Interviewer: The target is an acetyltransferase from Methanosarcinaceae.

Its sequence is MQSDNYLYRKIKSGMGTAVLEEKDLISLAKAMVGRYIQMFALYVPMTPSMRVKCQRARGVNIGRNVFIGFEVYIDPVHPHMITIEDDVALSGKNLILVHTSPPSYLSESHPQLSRLFTKTLPVTIKRGAWISVGVTILPGVTIGENSIVTAGSIVSKDIPSNCIARGNPAEAVFRFNKKPDSKL

The starting binder is NNDEFNPQEFSNFLKLALTDFKEPLDFIIKDSDDELSEGDFALIKAMLIMFVPLMLTTGVGGELFQELKKQSPELVKEFFDLFEEKLNEN

A model of the two together, with the target as the first chain:
Amino acid sequence: MQSDNYLYRKIKSGMGTAVLEEKDLISLAKAMVGRYIQMFALYVPMTPSMRVKCQRARGVNIGRNVFIGFEVYIDPVHPHMITIEDDVALSGKNLILVHTSPPSYLSESHPQLSRLFTKTLPVTIKRGAWISVGVTILPGVTIGENSIVTAGSIVSKDIPSNCIARGNPAEAVFRFNKKPDSKL
Amino acid sequence: NNDEFNPQEFSNFLKLALTDFKEPLDFIIKDSDDELSEGDFALIKAMLIMFVPLMLTTGVGGELFQELKKQSPELVKEFFDLFEEKLNEN
């Protein structure tokens, strides 16, 4: 049973407009600590391997041999809903979200639009994918094995395996017979 | 009624946050295959040194901590004793 007391309400309000599913003080503490860990990883110079350790520590599911570049922002509310498989590279300035919702004033005035745009859906980046600089990945997306998403793309739908995808919305523009680096 | 500040409850929250902050860092240690470098321990300390003062001086955490200091200075001492203990673990 969740605690709905002065302390819980005060701390929840202080965490801002983020949608919180945390129902008690224990889960609120974990959520708060996780947000500090990500802010540390975003702004303190460190090696790519240390950035992986930070994201894994706050709950992102991360496989082996993953590269996380500078300024990679991963959903602050639901890190456990993100899976980054082995041999994935996030080149930097990436935004990976599993949750979206409209501003409260829009939710009040247009409840049907709120239902359309409020999502909490997992993201999976499969083995060997290369996510180039500035790519945004939206809720519910699966990026297939060994696929390349080119710089600046907005991924709002699944990307097939073994392809190059680009654009907004990102779509496959070339498909390999085999993964891109297997010929070398 | 649950409409008043409870010093013991907030003290317990701070201790939980301190312990739970360390728990994710312990996961990093476990995942490191057998060896933690001097740099890994320095990173853990840096996180604690940076985050704990921020929680206690800014925003809602700062407001609640000032109230804790007024009402229960002994709980403040307990927290800082625990914090010092956690900084000295390896």

Designer: The structures and binding effects that follow, however plausible, are all computed rather than measured.

Interviewer: Does L25A make this binder stickier to the target?

Designer: Yes, it is predicted to be stickier. Binder position 25, in helix 1, has no steady contact with the target as either leucine or alanine, but its neighbours rearrange. The binder's D26 now rests against target A57. Its F27 trades target R56 for M50 and K53, while its P24 leaves target I37 and its I28 leaves target K53. The smaller side chain may let this end of the helix settle differently. L25A joins the running best.

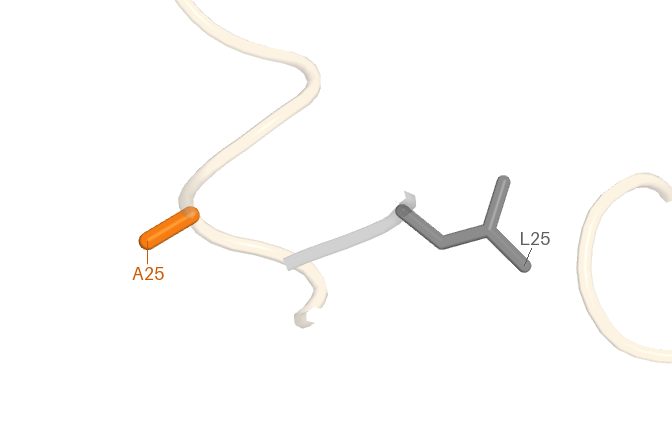
L25A, with the old binder laid onto the new pose, in the close-up colours of gray for the old side chain, orange for the new and blue for target residues, none of which is near enough to draw here. These views use one predicted model apiece and draw its polar contacts as dashes; the text goes by what most predictions agree on, which may be fewer bonds.

Interviewer: Rate K86L: helps, hurts, or neutral?

Designer: It hurts, according to the prediction. Neither lysine nor leucine at this site in the binder's helix 4 holds a contact with the target. Far along the chain, binder D26 and F27 lose the contacts they just gained, and binder I28 returns to target K53. Replacing a charge with a hydrocarbon side chain could disturb the binder's own surface or packing, but the contacts don't show how. K86 stays.

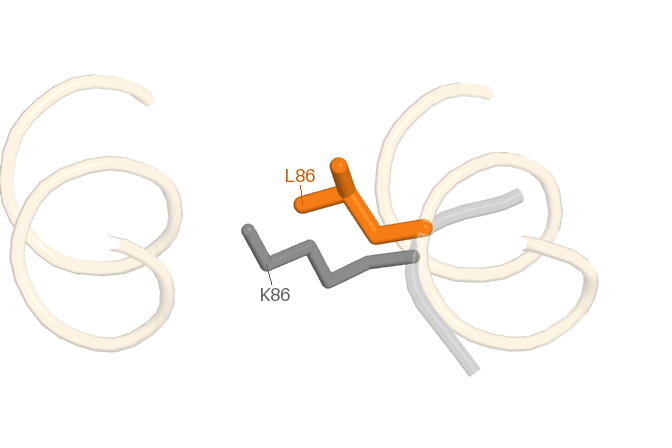
K86L, with no target residue close enough to be drawn.

Interviewer: Is D40H a neutral change as far as binding goes?

Designer: No, it's predicted to be very detrimental. D40, in the binder's helix 2, lies against target M50 and forms a salt bridge with target K53. Histidine keeps neither interaction. It is bulkier and usually uncharged, so it makes a poor partner for a positive lysine. Binder D26 and F27 slip as they do with K86L, so the lost charge pair may be why this drop is larger. The running best keeps D40.

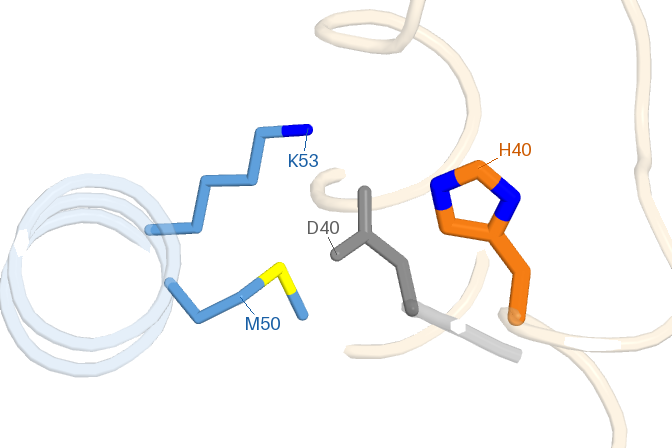
D40H, shown with target M50 and K53.

Interviewer: Do L16K, P24A and D33E together make this binder stickier?

Designer: Yes, the model has it stickier. In helix 1, binder L16 touches target I26, whereas K16 lies against target A29; lysine's long hydrocarbon stem can pack while its charge stays in water. P24 has no steady contact, and A24 only grazes target I37 and A57, though alanine generally suits a helix better than proline. Loop position 33 has no lasting target partner as either acid.

The pose also shifts. Binder F5 gains target L7, and binder I28 gains target K53 and C54. Meanwhile binder D26, F27 and I29 lose target A57, M50 and R56, respectively. No single replacement can take the credit, and all three enter the running best.

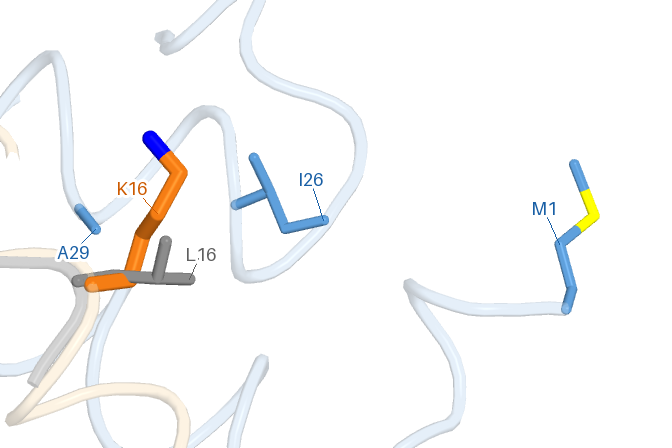
L16K, shown with target M1, I26 and A29.

Interviewer: How would you rate F10M: helpful, harmful, or neutral?

Designer: Very harmful, in the prediction. F10, in the binder's helix 1, sits against target L7. With methionine there, the binder can no longer be placed reliably, so there are no new contacts to read. Both residues are hydrophobic, which suggests that the broad, rigid ring supplies something a flexible chain cannot. F10 stays.

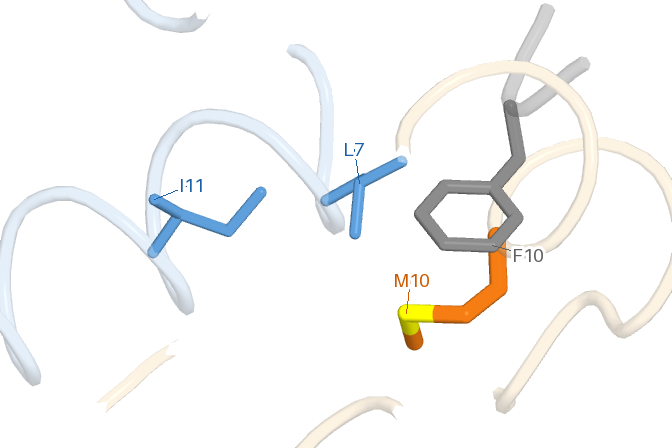
F10M, shown with target L7 and I11.

Interviewer: Is F5L neutral for binding?

Designer: No, it's expected to be strongly detrimental. F5, in the binder's opening loop, nestles against target Y6 and L7, and leucine only brushes them. In helix 3, binder E63 loses its salt bridge to target K10, and binder L64 loses target L7. Binder D3 gains target Y6 and binder L43 gains target V44, but that doesn't compensate. Leucine seems too short to cover this patch as the ring does. The replacement is dropped.

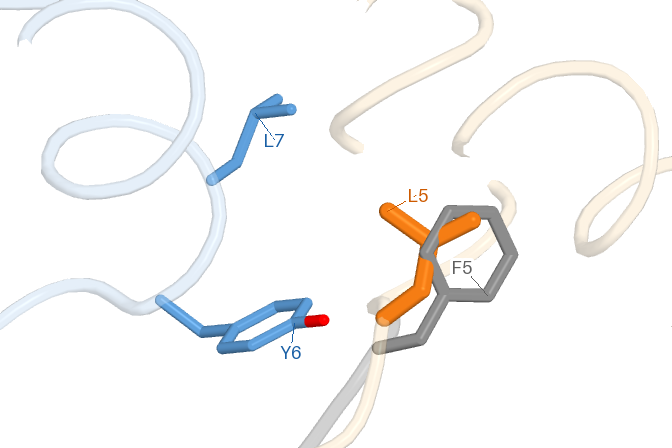
F5L, shown with target Y6 and L7.

Interviewer: Does F27M make the binder stickier?

Designer: No, it is predicted to be far less sticky. F27, near the end of the binder's helix 1, rests on target R56 and A57. A flat ring is well suited to lying along an arginine side chain and covering a small alanine. The methionine design has no dependable pose, so I can only infer that this shape matters. The running best keeps F27.

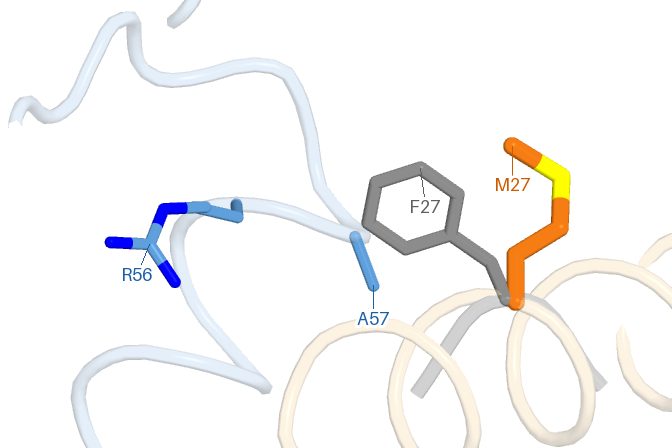
F27M laid onto the earlier design's pose, with target R56 and A57.

Interviewer: Rate D3Y: helps, hurts, or neutral?

Designer: It hurts badly in the model. D3, in the binder's opening loop, forms a salt bridge with target R9. Tyrosine removes the negative charge and adds a large ring, and the position of the binder becomes uncertain. The charge pair probably helps fasten the loop, although the added bulk could also be responsible. D3 stays.

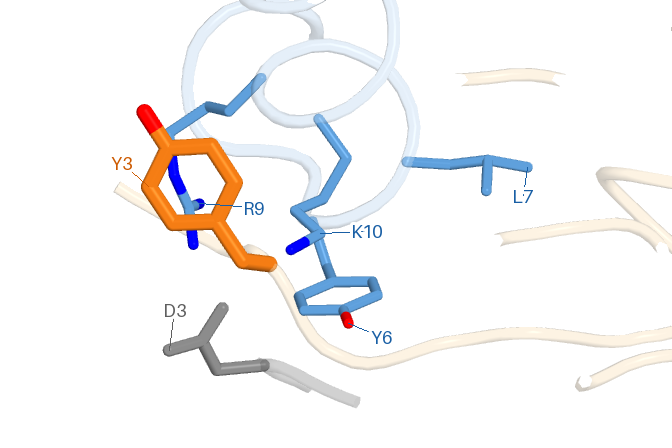
D3Y laid onto the earlier design's pose, with target Y6, L7, R9 and K10.

Interviewer: Is N6I a neutral change?

Designer: No, it's predicted to be very detrimental. Binder N6, in the loop leading into helix 1, makes only glancing contact with target L7, yet the isoleucine design yields no trustworthy pose. So light a contact doesn't explain that. Asparagine often caps the start of a helix by hydrogen bonding to the backbone, which isoleucine's side chain cannot do, so N6 may help position binder F5 and F10. It is retained.

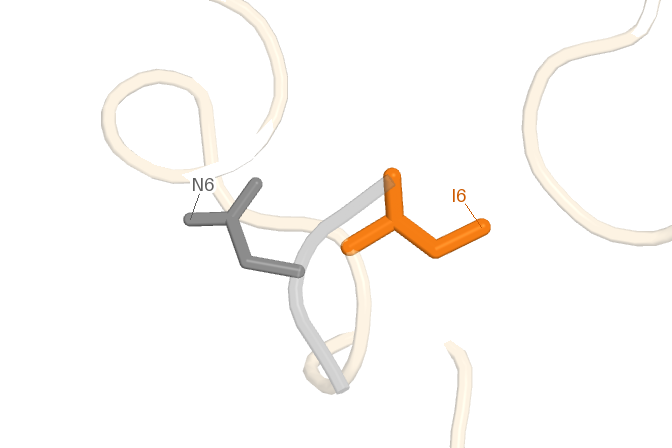
N6I laid onto the earlier design's pose, with no target residue close enough to be drawn.

Interviewer: Do M47V, M50Y and M55V together make the binder stickier?

Designer: No, the computed result is far less sticky. All three are in the binder's helix 2. Position 47 touches target F40 as either methionine or valine, and position 50 has no steady contact in either design. M55 reaches target M32, while V55 meets target Y36 instead. Binder L36 also picks up target M50. Short, branched valines have less reach than methionines and suit helices less well, which could matter, but the blame can't be divided among the three. None is carried forward.

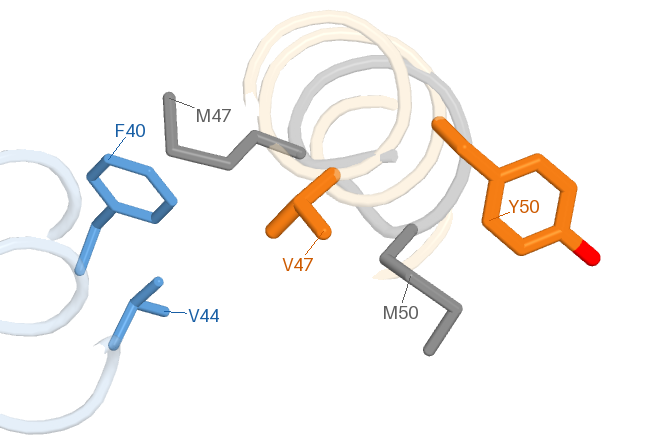
M47V and M50Y, with the old binder laid onto the new pose, shown with target F40 and V44.

Interviewer: Does F51W help, hurt, or make no difference?

Designer: It's predicted to hurt a great deal. Binder position 51, in helix 2, lies against target Y36 with either ring, so the contacts don't account for the drop. Tryptophan is larger and carries a polar NH group, and it may fit poorly in a hydrophobic space that suits phenylalanine. F51 stays.

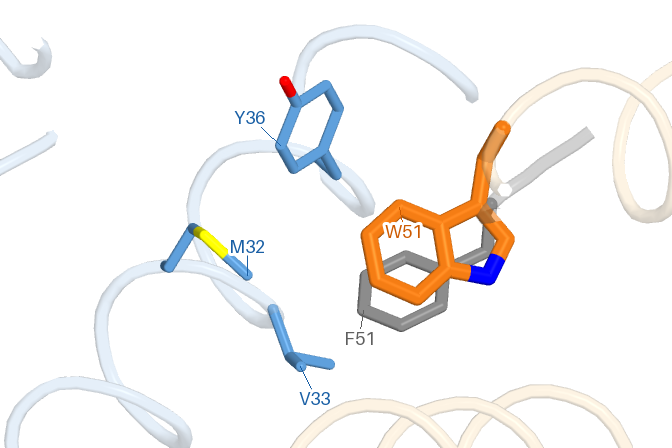
F51W, shown with target M32, V33 and Y36.

Interviewer: Is E35P neutral as far as binding goes?

Designer: No, it's predicted to be highly beneficial. Position 35 is in the loop between the binder's first two helices, and neither residue there has a steady target contact. The gains are close by. Binder D31 adds a backbone hydrogen bond with target K53 and settles against target R56, and binder E33 forms a salt bridge with that same arginine. Proline restricts the backbone, so it plausibly holds the loop in a shape that presents its acids to these positive residues. E35P goes into the running best.

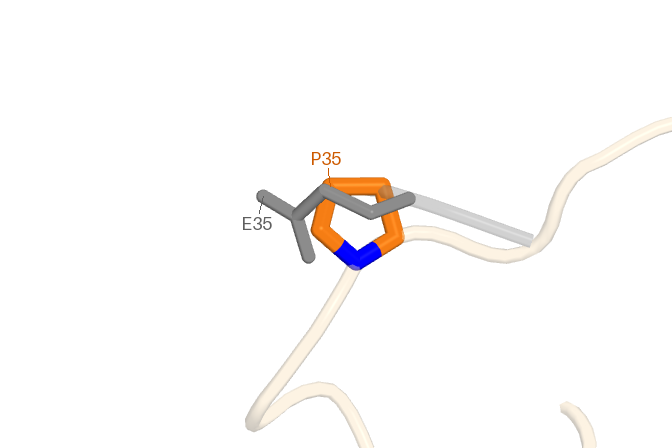
E35P, with no target residue close enough to be drawn.

Interviewer: Do F13Y, L54F and T58A together make the binder stickier?

Designer: No, it is modelled as less sticky. In helix 1, binder F13 meets target I11, L25, A29 and M32; tyrosine swaps M32 for L28 and brings a hydroxyl to a hydrophobic patch. In helix 2, binder L54 spans target Y36 and F40, but phenylalanine keeps only Y36. Binder T58, in a loop, skims target Y36, and alanine loses that touch. Binder E9, D31 and D40 also stop packing against target L7, R56 and M50, respectively. Any of the three replacements could contribute, and all are set aside.

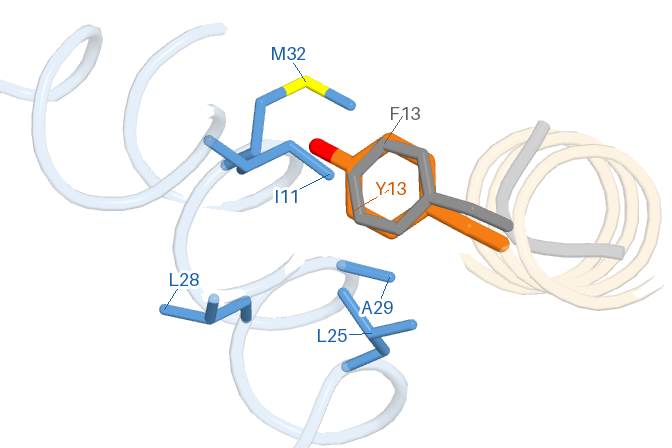
F13Y, shown with target I11, L25, L28, A29 and M32.

Interviewer: Rate M55H: helps, hurts, or neutral?

Designer: It hurts severely, by the prediction. M55, in the binder's helix 2, reaches target M32. Histidine instead lies against target Y36 and hydrogen bonds to it. Binder F21 moves from target F40 to Y36, and binder D31 loses its packing and salt bridge with target R56. Binder A24 gains target I37 and binder D34 gains a hydrogen bond to target T47, but these don't offset the losses. The earlier design containing M55V also trades M32 for Y36, which fits the idea that this site needs a long, nonpolar side chain. M55 stays.

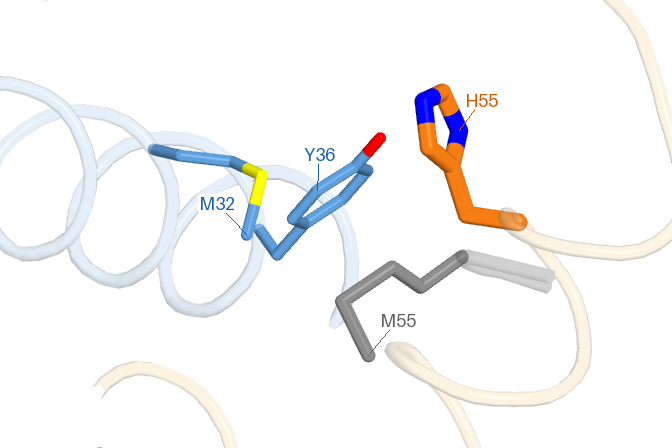
M55H, shown with target M32 and Y36.

Interviewer: Is N2D a neutral change for binding?

Designer: Yes, it's predicted to be about neutral. N2, in the binder's opening loop, touches target N5 and makes a backbone-to-backbone hydrogen bond with target Y6. Aspartate loses the N5 contact, and binder D31 no longer packs against target R56, but the hydrogen bond survives. That bond needs no side-chain atoms, which may be why the swap is tolerated. The running best keeps N2.

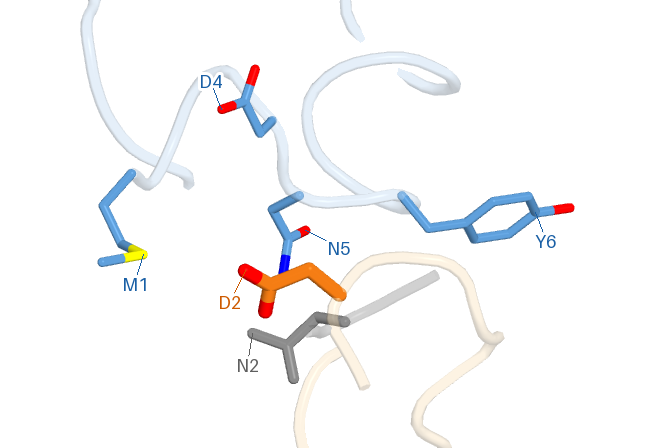
N2D, shown with target M1, D4, N5 and Y6.

Interviewer: Which design comes out best overall?

Designer: The one carrying L16K, P24A, L25A, D33E and E35P. It is predicted to bind far better than the start, and its interface is modelled with confidence.

Its sequence is NNDEFNPQEFSNFLKKALTDFKEAADFIIKDSEDPLSEGDFALIKAMLIMFVPLMLTTGVGGELFQELKKQSPELVKEFFDLFEEKLNEN

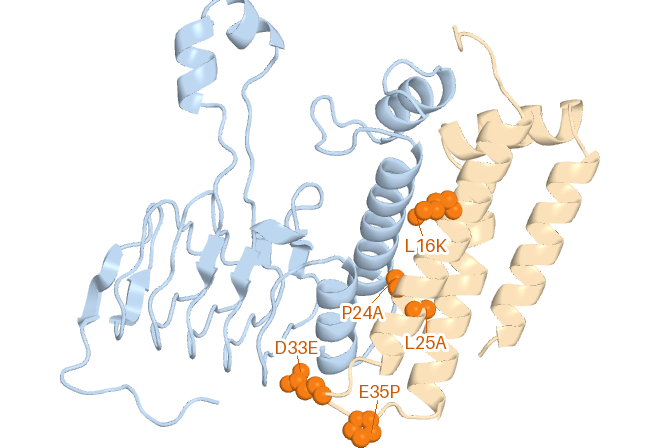
The whole final complex, with the target pale blue, the binder pale orange and the side chains that differ from the start as orange spheres.

Interviewer: What does this target want from a binder?

Designer: The predictions favor close-fitting hydrophobic side chains against its helices. That means phenylalanine at binder positions 5 and 10 around target Y6 and L7, at 27 against target R56 and A57, and at 51 against target Y36, plus methionine at 55 to reach target M32. Binder F13, M47 and L54 add to this surface, though they are only replaced in groups. Binder F21, I28, V60 and L64 also contribute contacts, but are never varied.

The predictions also favor acids near the target's positive residues: binder D3 by target R9, D40 by target K53, and D31 and E33 by target R56. Behind the interface, they prefer a small alanine at binder position 25 and a stiffening proline at 35.

They argue against exchanging the phenylalanines at 5, 10 and 27 for non-aromatic chains, enlarging the one at 51, putting a polar ring at 55, or giving up the acids at 3 and 40. They also warn against hydrophobic replacements for binder N6 and K86, even though those residues have little or no contact with the target.